# Mutating a minibinder against UPF0235 protein AMS25_18215

The target is the bacterial UPF0235 protein AMS25_18215.

Target sequence: MPERESHKTGRVRVVSSPGAVRFAVRVQPRAARTELVGVHGDALKIRVTAPPVEGAANAELVAFLAKQLGVPKSAVHVRRGARGRDKLVEVEGISEDQVHALYG

Starting binder sequence: DPYLEYVRNYFKNAPDIEDLDYAISMYNELKAYLETAPEEEKKKYQKTLEVHEELLIAFIEKLAAQ

The two are predicted to dock like this:
């Protein structure tokens, strides 16, 4: 069943601070491939291939976002206890516009 | 290995006592998963499990020395 890029049309809520941005990510585990799906509410929705193991999902998410945003993995952080499918991600060294460019 | 790298970075980023329960939970979750996982996944994550345990012990020892 193909996944179309246009079925998510919302806007991710991004909060800026000096040197970093924060935004929510909704993670869908056990997918066939790692992919940005779109927006879920005001969060970025990302499918990961990881099993339902929090550390594996977080690791894949960090790697994926680092590559998409052109930053080292050490600049990508999963905050607020890093549990469940609703993640708060902080990325150093990028702008809010770079987050919006991921899905726009 | 992205998961092994994630674990190493987690402990490098200076977790504190409030992070101990989360670190233990993350380790226990992986360990429990691997008990029934396919052999391929056991092999894939075995090094990460071992390193996570070593880093968790070192973290506990660091907190106890404060």
């Amino acid at each position: 069943m193909p996944e179309r890029e246009s079925h998510k049309t919302g806007r991710v809520r991004v909060v800026s601070s000096p040197g970093a941005v924060r935004f929510a990510v909704r993670v869908q585990p056990r997918a066939a491939r790692t992919e940005l799906v779109g927006v879920h509410g005001d969060a970025l929705k990302i499918r990961v291939t990881a099993p339902p193991v929090e550390g594996a999902a977080n690791a894949e998410l960090v790697a994926f976002l680092a590559k998409q945003l052109g930053v080292p993995k050490s600049a990508v952080h999963v905050r607020r206890g890093a549990r469940g499918r609703d993640k708060l991600v902080e990325v150093e060294g990028i702008s809010e516009d770079q987050v919006h460019a991921l899905y726009g | 290995d992205p998961y092994l790298e994630y674990v190493r970075n987690y402990f490098k980023n200076a977790p504190d006592i409030e992070d101990l329960d989360y670190a233990i939970s993350m380790y226990n979750e992986l360990k429990a998963y691997l008990e029934t996982a396919p052999e391929e996944e056991k092999k894939k994550y075995q090094k990460t499990l071992e390193v996570h345990e070593e880093l968790l012990i070192a973290f506990i020892e660091k907190l106890a020395a404060q």

All structures and binding changes described here are computed predictions, not experimental observations.

## Design 1: E5D and M26R

How does a binder carrying E5D and M26R compare with the starting sequence in affinity?

Prediction: It falls far short, and both mutations are discarded. Originally, E5 in binder helix 1 forms a salt bridge with target K73, and M26 in helix 2 rests on target G55. The variant has no reliable placement on the target. A charged arginine may suit that close fit poorly, but its effect is not isolated.

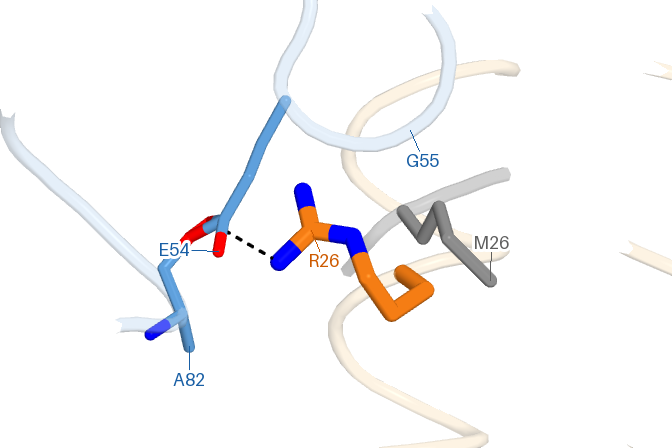
M26R beside target E54, G55 and A82, with the old side chain gray, the new one orange and target residues blue. The close-ups each come from a single predicted structure, whose polar contacts are dashed; the text counts only contacts that most of the models share.

## Design 2: Y6S

Does Y6S tend to improve or spoil binding?

Prediction: It spoils binding badly, so Y6 stays. This helix 1 tyrosine hydrogen-bonds to target N58 and lies against N58, A59 and V62. With serine, no convincing complex emerges. Serine keeps a hydroxyl but is probably too small to cover this patch of target helix.

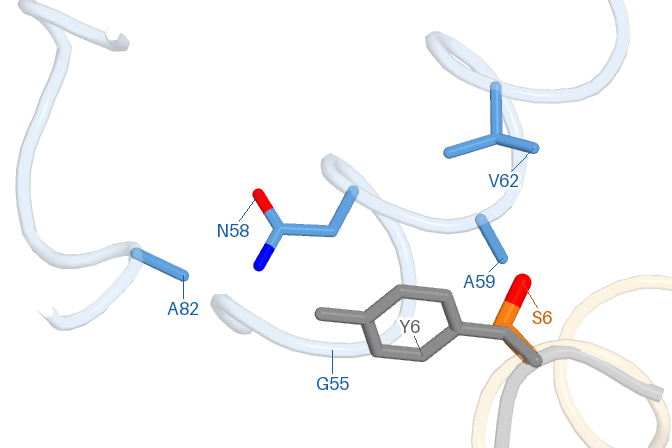
Y6S, overlaid on the parent's pose, near target G55, N58, A59, V62 and A82.

## Design 3: Y22F and L30P

What are Y22F and L30P likely to do to binding?

Prediction: They likely diminish it greatly, and neither is kept. In helix 2, binder Y22 hydrogen-bonds to target E54, N58 and the G81 backbone, while binder L30 touches target V53. Phenylalanine lacks the hydroxyl and proline tends to break helices, so either could contribute to the variant's uncertain placement.

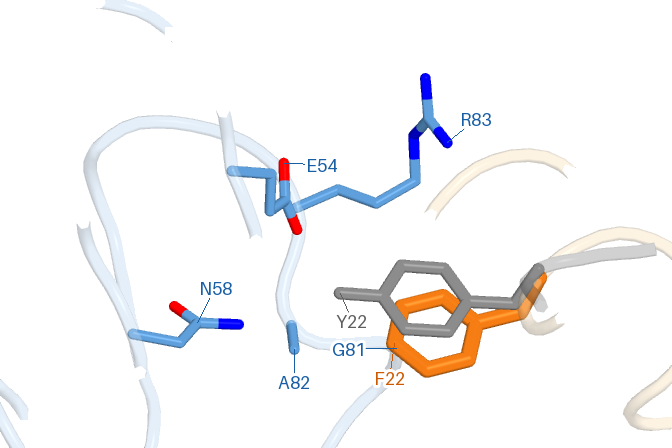
Y22F, overlaid on the parent's pose, near target E54, N58, G81 and R83.

## Design 4: Y6W and N13T

How does the Y6W, N13T variant compare with the parent sequence?

Prediction: It matches the parent closely and does not replace it. Binder W6 loses the hydrogen bond to target N58 but still covers N58, A59 and V62. It also reaches target G55, which binder M26 no longer touches. Binder N13 only grazes target H77, and T13 has no lasting contact. A broad ring at position 6 may matter more than the hydrogen bond.

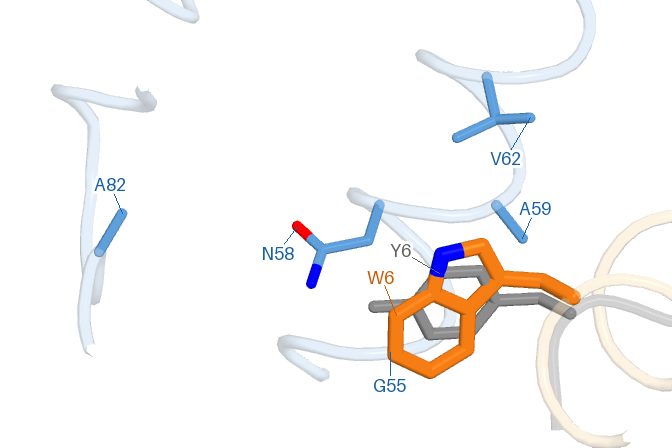
Y6W beside target G55, N58, A59 and V62.

## Design 5: S25E and E29L

Do S25E and E29L tend to help or harm binding?

Prediction: They harm it severely and are dropped. In helix 2, binder S25 brushes target R83, while binder E29 lies against target V53 and hydrogen-bonds to the E54 backbone. The variant finds no dependable binding position. Leucine's side chain cannot make that bond, a plausible cause, though S25E may contribute.

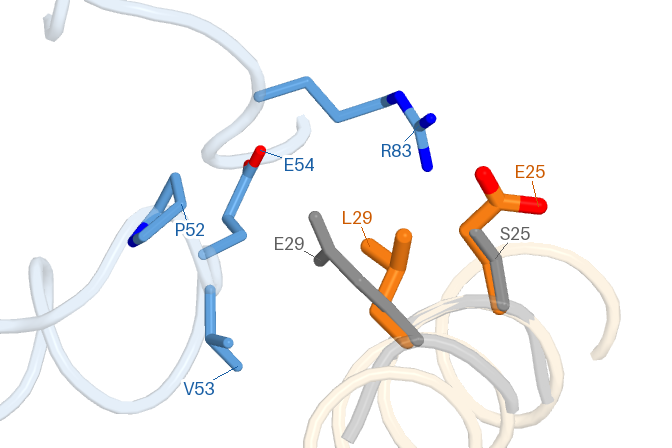
E29L and S25E, overlaid on the parent's pose, near target P52, V53, E54 and R83.

## Design 6: Y3F and L30R

What is the likely effect of Y3F with L30R?

Prediction: Binding is likely much weaker, so the parent sequence stands. Binder Y3 in helix 1 covers target G55, A56 and A59, and binder L30 meets target V53. No clear bound arrangement remains. Placing a charge beside nonpolar valine may be costly, but the loss of Y3's hydroxyl could also matter.

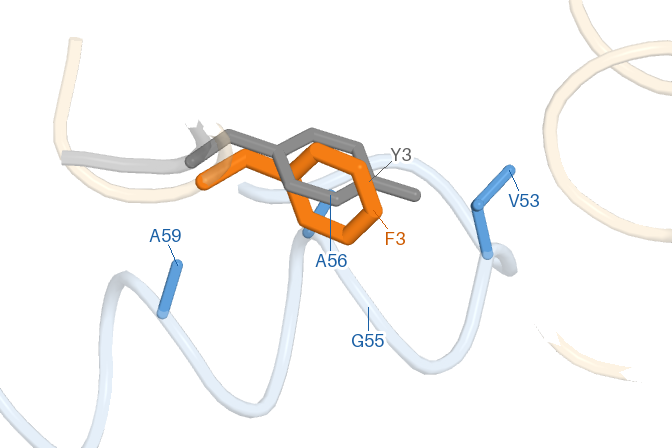
Y3F, overlaid on the parent's pose, near target V53, G55, A56 and A59.

## Design 7: Y22F and E29D

How does affinity with Y22F and E29D compare with the parent's?

Prediction: It is about equal, and the parent is retained. Binder F22 trades the tyrosine's hydrogen bonds and packing for contact with target A82, and binder M26 leaves target G55. Binder D29 preserves the contacts with target V53 and the E54 backbone. The Y22 hydroxyl seems dispensable here, which casts suspicion on the proline in design 3.

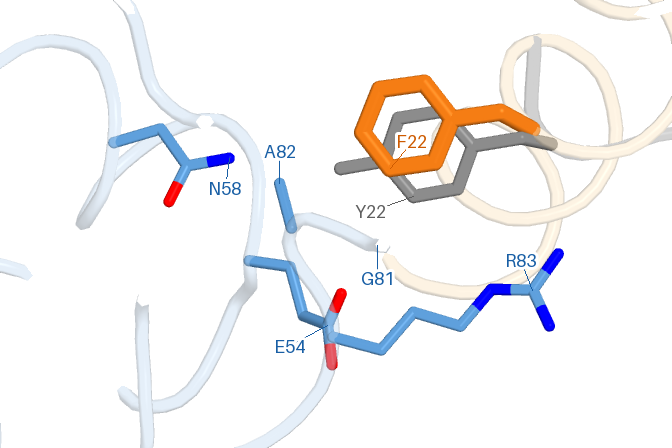
Y22F beside target E54, N58, G81, A82 and R83.

## Design 8: Y22K

Does Y22K tend to improve or spoil binding?

Prediction: It spoils binding by a wide margin and is rejected. Binder Y22 nestles against target E54, G81 and R83, whereas the lysine variant cannot be placed with confidence. Lysine could pair with E54, but losing the ring and bringing positive charge near R83 probably outweigh that.

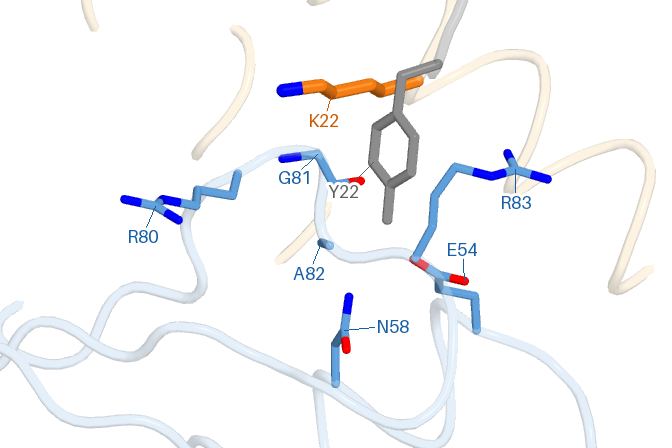
Y22K, overlaid on the parent's pose, near target E54, N58, R80, G81 and R83.

## Design 9: N9R and M26Q

What are N9R and M26Q likely to do to binding?

Prediction: They likely enhance it, and both enter the parent sequence. Where binder M26 rests on target G55, Q26 lies against target E54 and hydrogen-bonds to it. In helix 1, binder N9 has no stable partner, while R9 lightly touches target V62 and K73. Glutamine's amide suits an acidic neighbor and may explain the gain, although neither mutation is tested alone.

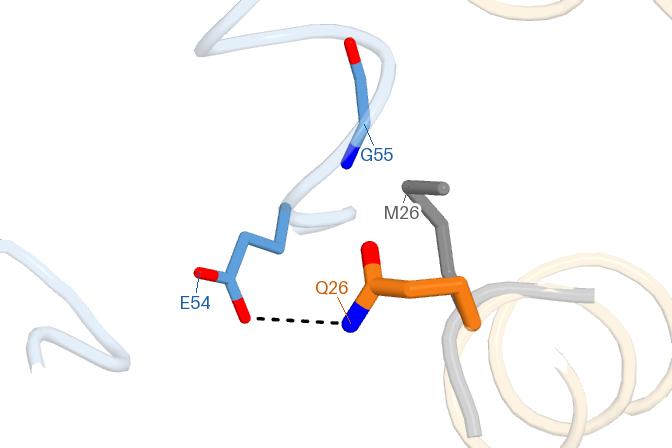
M26Q beside target E54 and G55.

## Design 10: Y6W and Q26P

How does the Y6W, Q26P variant compare with the new parent sequence?

Prediction: It falls far short and is set aside. In the parent, binder Y6 and Q26 hydrogen-bond to target N58 and E54 respectively, but the variant yields no trustworthy complex. Since design 4 tolerates tryptophan, proline is the likelier cause: it removes the amide and may distort helix 2.

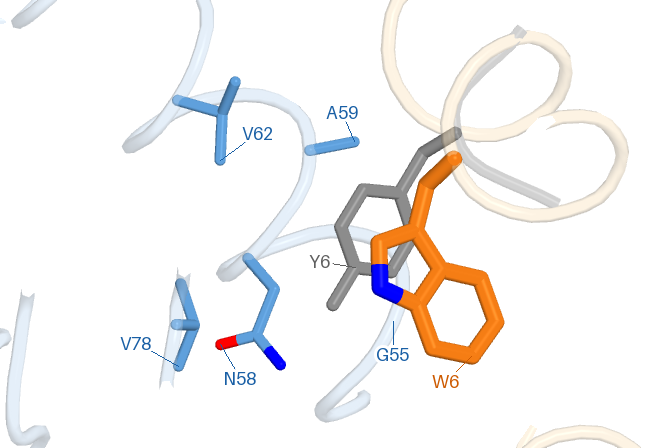
Y6W, overlaid on the parent's pose, near target G55, N58, A59 and V62.

## Design 11: Y6L and D16E

Do Y6L and D16E tend to strengthen or weaken binding?

Prediction: They weaken it sharply, and neither is retained. The variant's position on the target is unresolved. Binder D16 sits in a loop without steady target contact, so Y6L is the stronger suspect. Leucine is hydrophobic but may not replace a flat ring against target N58 and A59.

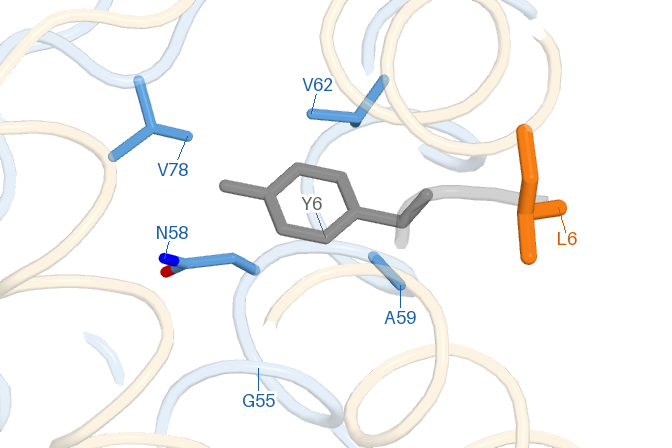
Y6L, overlaid on the parent's pose, near target G55, N58, A59 and V62.

## Design 12: Y6R and E18Q

What is the likely effect of Y6R with E18Q?

Prediction: Binding likely drops steeply, leaving the parent unchanged. Again no reliable complex forms. Binder E18 in helix 2 has no regular target partner, which points toward position 6. A flexible, charged arginine is probably a poor substitute for the ring over target N58 and A59.

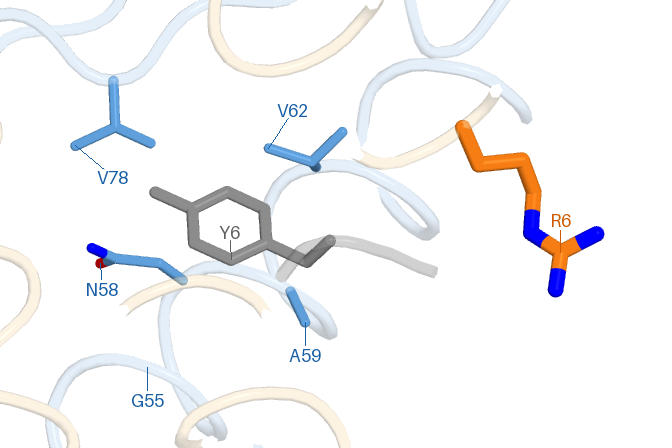
Y6R, overlaid on the parent's pose, near target G55, N58, A59 and V62.

## Design 13: P15K and E61K

How does the P15K, E61K variant compare with the parent sequence?

Prediction: It outperforms the parent, and both mutations carry forward. Binder position 15 lies in a loop and position 61 in helix 3. Neither holds a target contact before or after, so the contacts do not explain the gain.

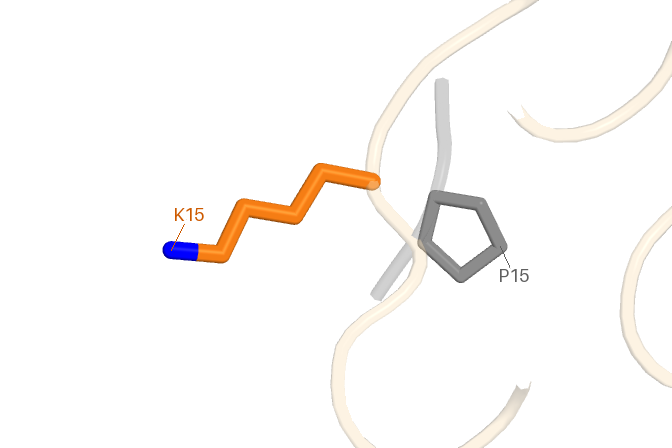
P15K, with no target residue close enough to draw.

## Design 14: E5D

Does E5D alone tend to improve or spoil binding?

Prediction: It seems to do neither, and E5 stays. The shorter aspartate keeps the salt bridge to target K73, although binder Y6 loses its hydrogen bond to target N58. Either acid appears adequate, suggesting that M26R is the main liability in design 1, albeit with a different parent.

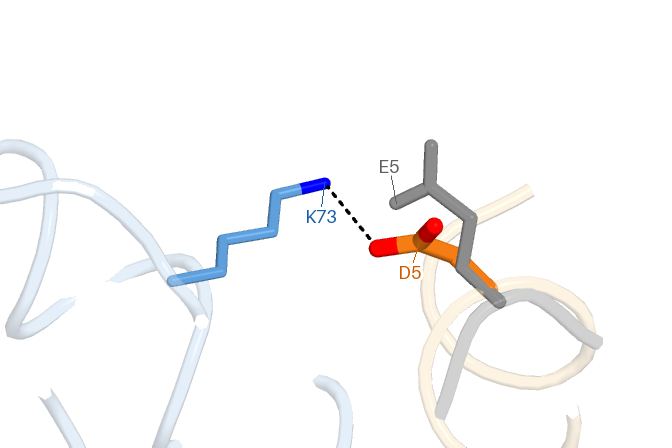
E5D beside target K73.

## Design 15: P2I

What is P2I likely to do to binding?

Prediction: It likely enhances binding greatly, and I2 joins the parent sequence. At the start of helix 1, binder P2 only skims target A59, whereas I2 settles against A59 and E60. The larger nonpolar side chain probably extends the packing along the target helix. The gain comes despite the loss of binder Y6's hydrogen bond to target N58.

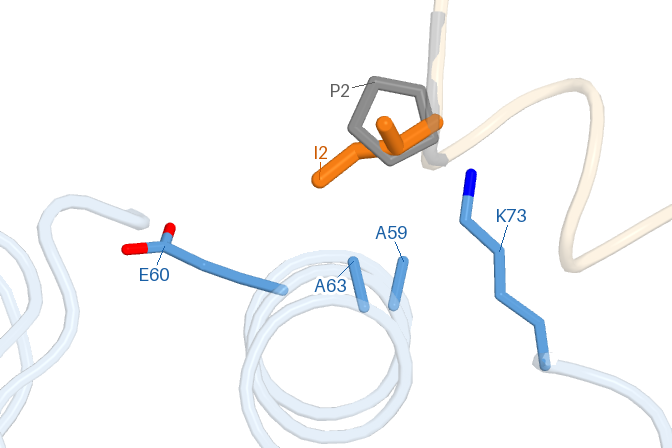
P2I beside target A59, E60, A63 and K73.

## Design 16: E5Q and E41W

How does affinity with E5Q and E41W compare with the parent's?

Prediction: It falls short, and both mutations are dropped. Salt bridges disappear between binder E5 and target K73, and between binder E41 in helix 3 and target R30. Binder W41 instead meets target P51, and binder Y45 gains target A56. Binder L30 also leaves target V53, and binder Y33 loses its hydrogen bond to target R30. The new packing apparently cannot repay these losses.

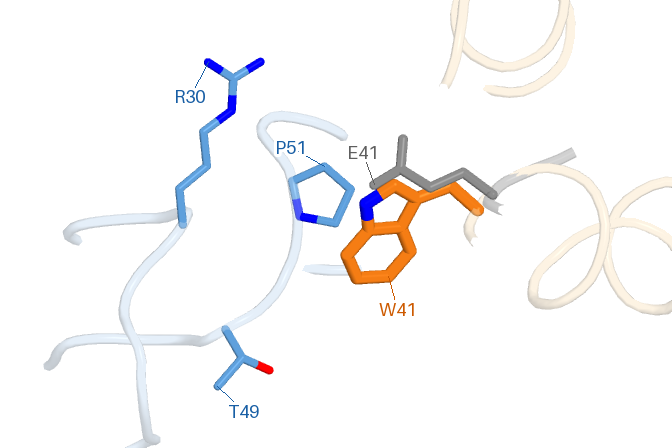
E41W beside target R30, T49 and P51.

## Design 17: Y6W and R9N

Do Y6W and R9N tend to help or harm binding?

Prediction: They harm it greatly, so the parent stands. Binder R9 now lies against target K73 and S74, contacts that N9 lacks. Binder W6 keeps target A59 and gains G55 but gives up N58 and V62. Binder I2 and Y3 also lose packing, though binder Y33 gains target P52. Helix 1 seems less well seated, so the tolerance of tryptophan in design 4 may depend on context, or losing R9 may itself be costly.

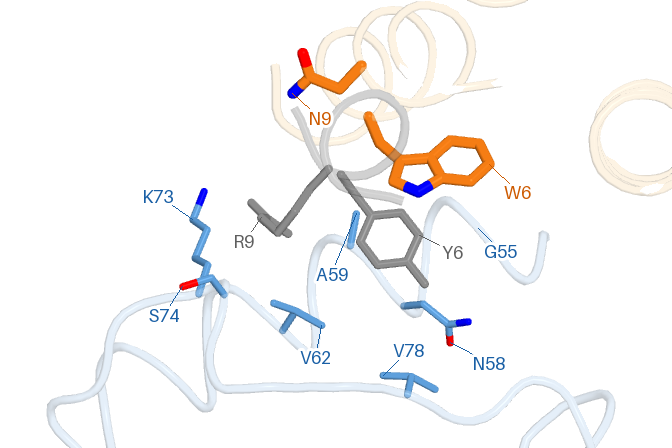
Y6W and R9N beside target G55, N58, A59, V62, K73 and S74.

## Design 18: Y3T

What is Y3T likely to do to binding?

Prediction: It likely diminishes binding severely, and Y3 stays. Binder Y3 spans target G55, A56 and A59, but threonine reaches only A56. Binder Q26 also loses its hold on target E54 and G55. New hydrogen bonds from binder Y6 and Y22 to target N58, and contact between binder Y45 and target A56, do not compensate. These small target residues probably need a large side chain to cover them.

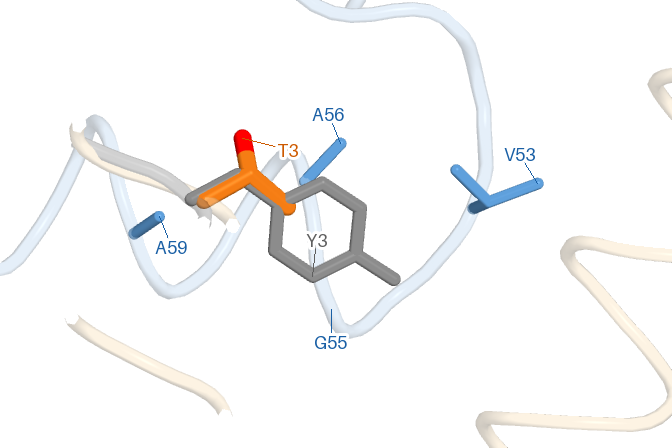
Y3T beside target V53, G55, A56 and A59.

## What the predictions favor

The best sequence is design 15, which carries P2I, N9R, P15K, M26Q and E61K and is predicted to bind far better than the start.

Final binder sequence: DIYLEYVRRYFKNAKDIEDLDYAISQYNELKAYLETAPEEEKKKYQKTLEVHEELLIAFIKKLAAQ

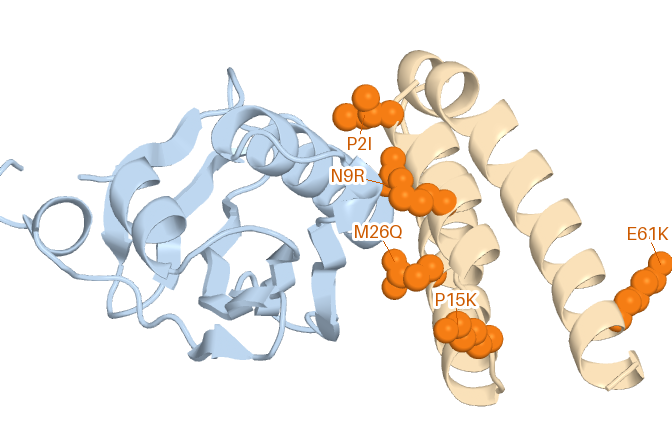
The final complex, with the target pale blue, the binder pale orange and side chains that differ from the start as orange spheres.

The predictions favor broad coverage of the target helix from G55 to V62, using binder isoleucine at position 2 and tyrosines at 3 and 6. Packing appears to matter more there than hydrogen bonding to target N58. Nearby, the favored binder offers target K73 an acid at position 5 and an arginine at 9.

Around target P51, V53 and E54, the predictions favor an aromatic ring at binder position 22, glutamine at 26, an acid that accepts a backbone hydrogen bond at 29, and leucine at 30. Binder Y33 and Y45, never mutated, cover target P51, while binder E41 pairs with target R30. The lysines at binder positions 15 and 61 are favored together, for no evident interface reason.

The clearest changes to avoid are small side chains at binder positions 3 and 6 and lysine at 22. With less certainty, because they come in paired mutations, the predictions also disfavor proline within helix 2, leucine at 6 or 29, arginine at 6, 26 or 30, and giving up the salt bridges to target K73 and R30.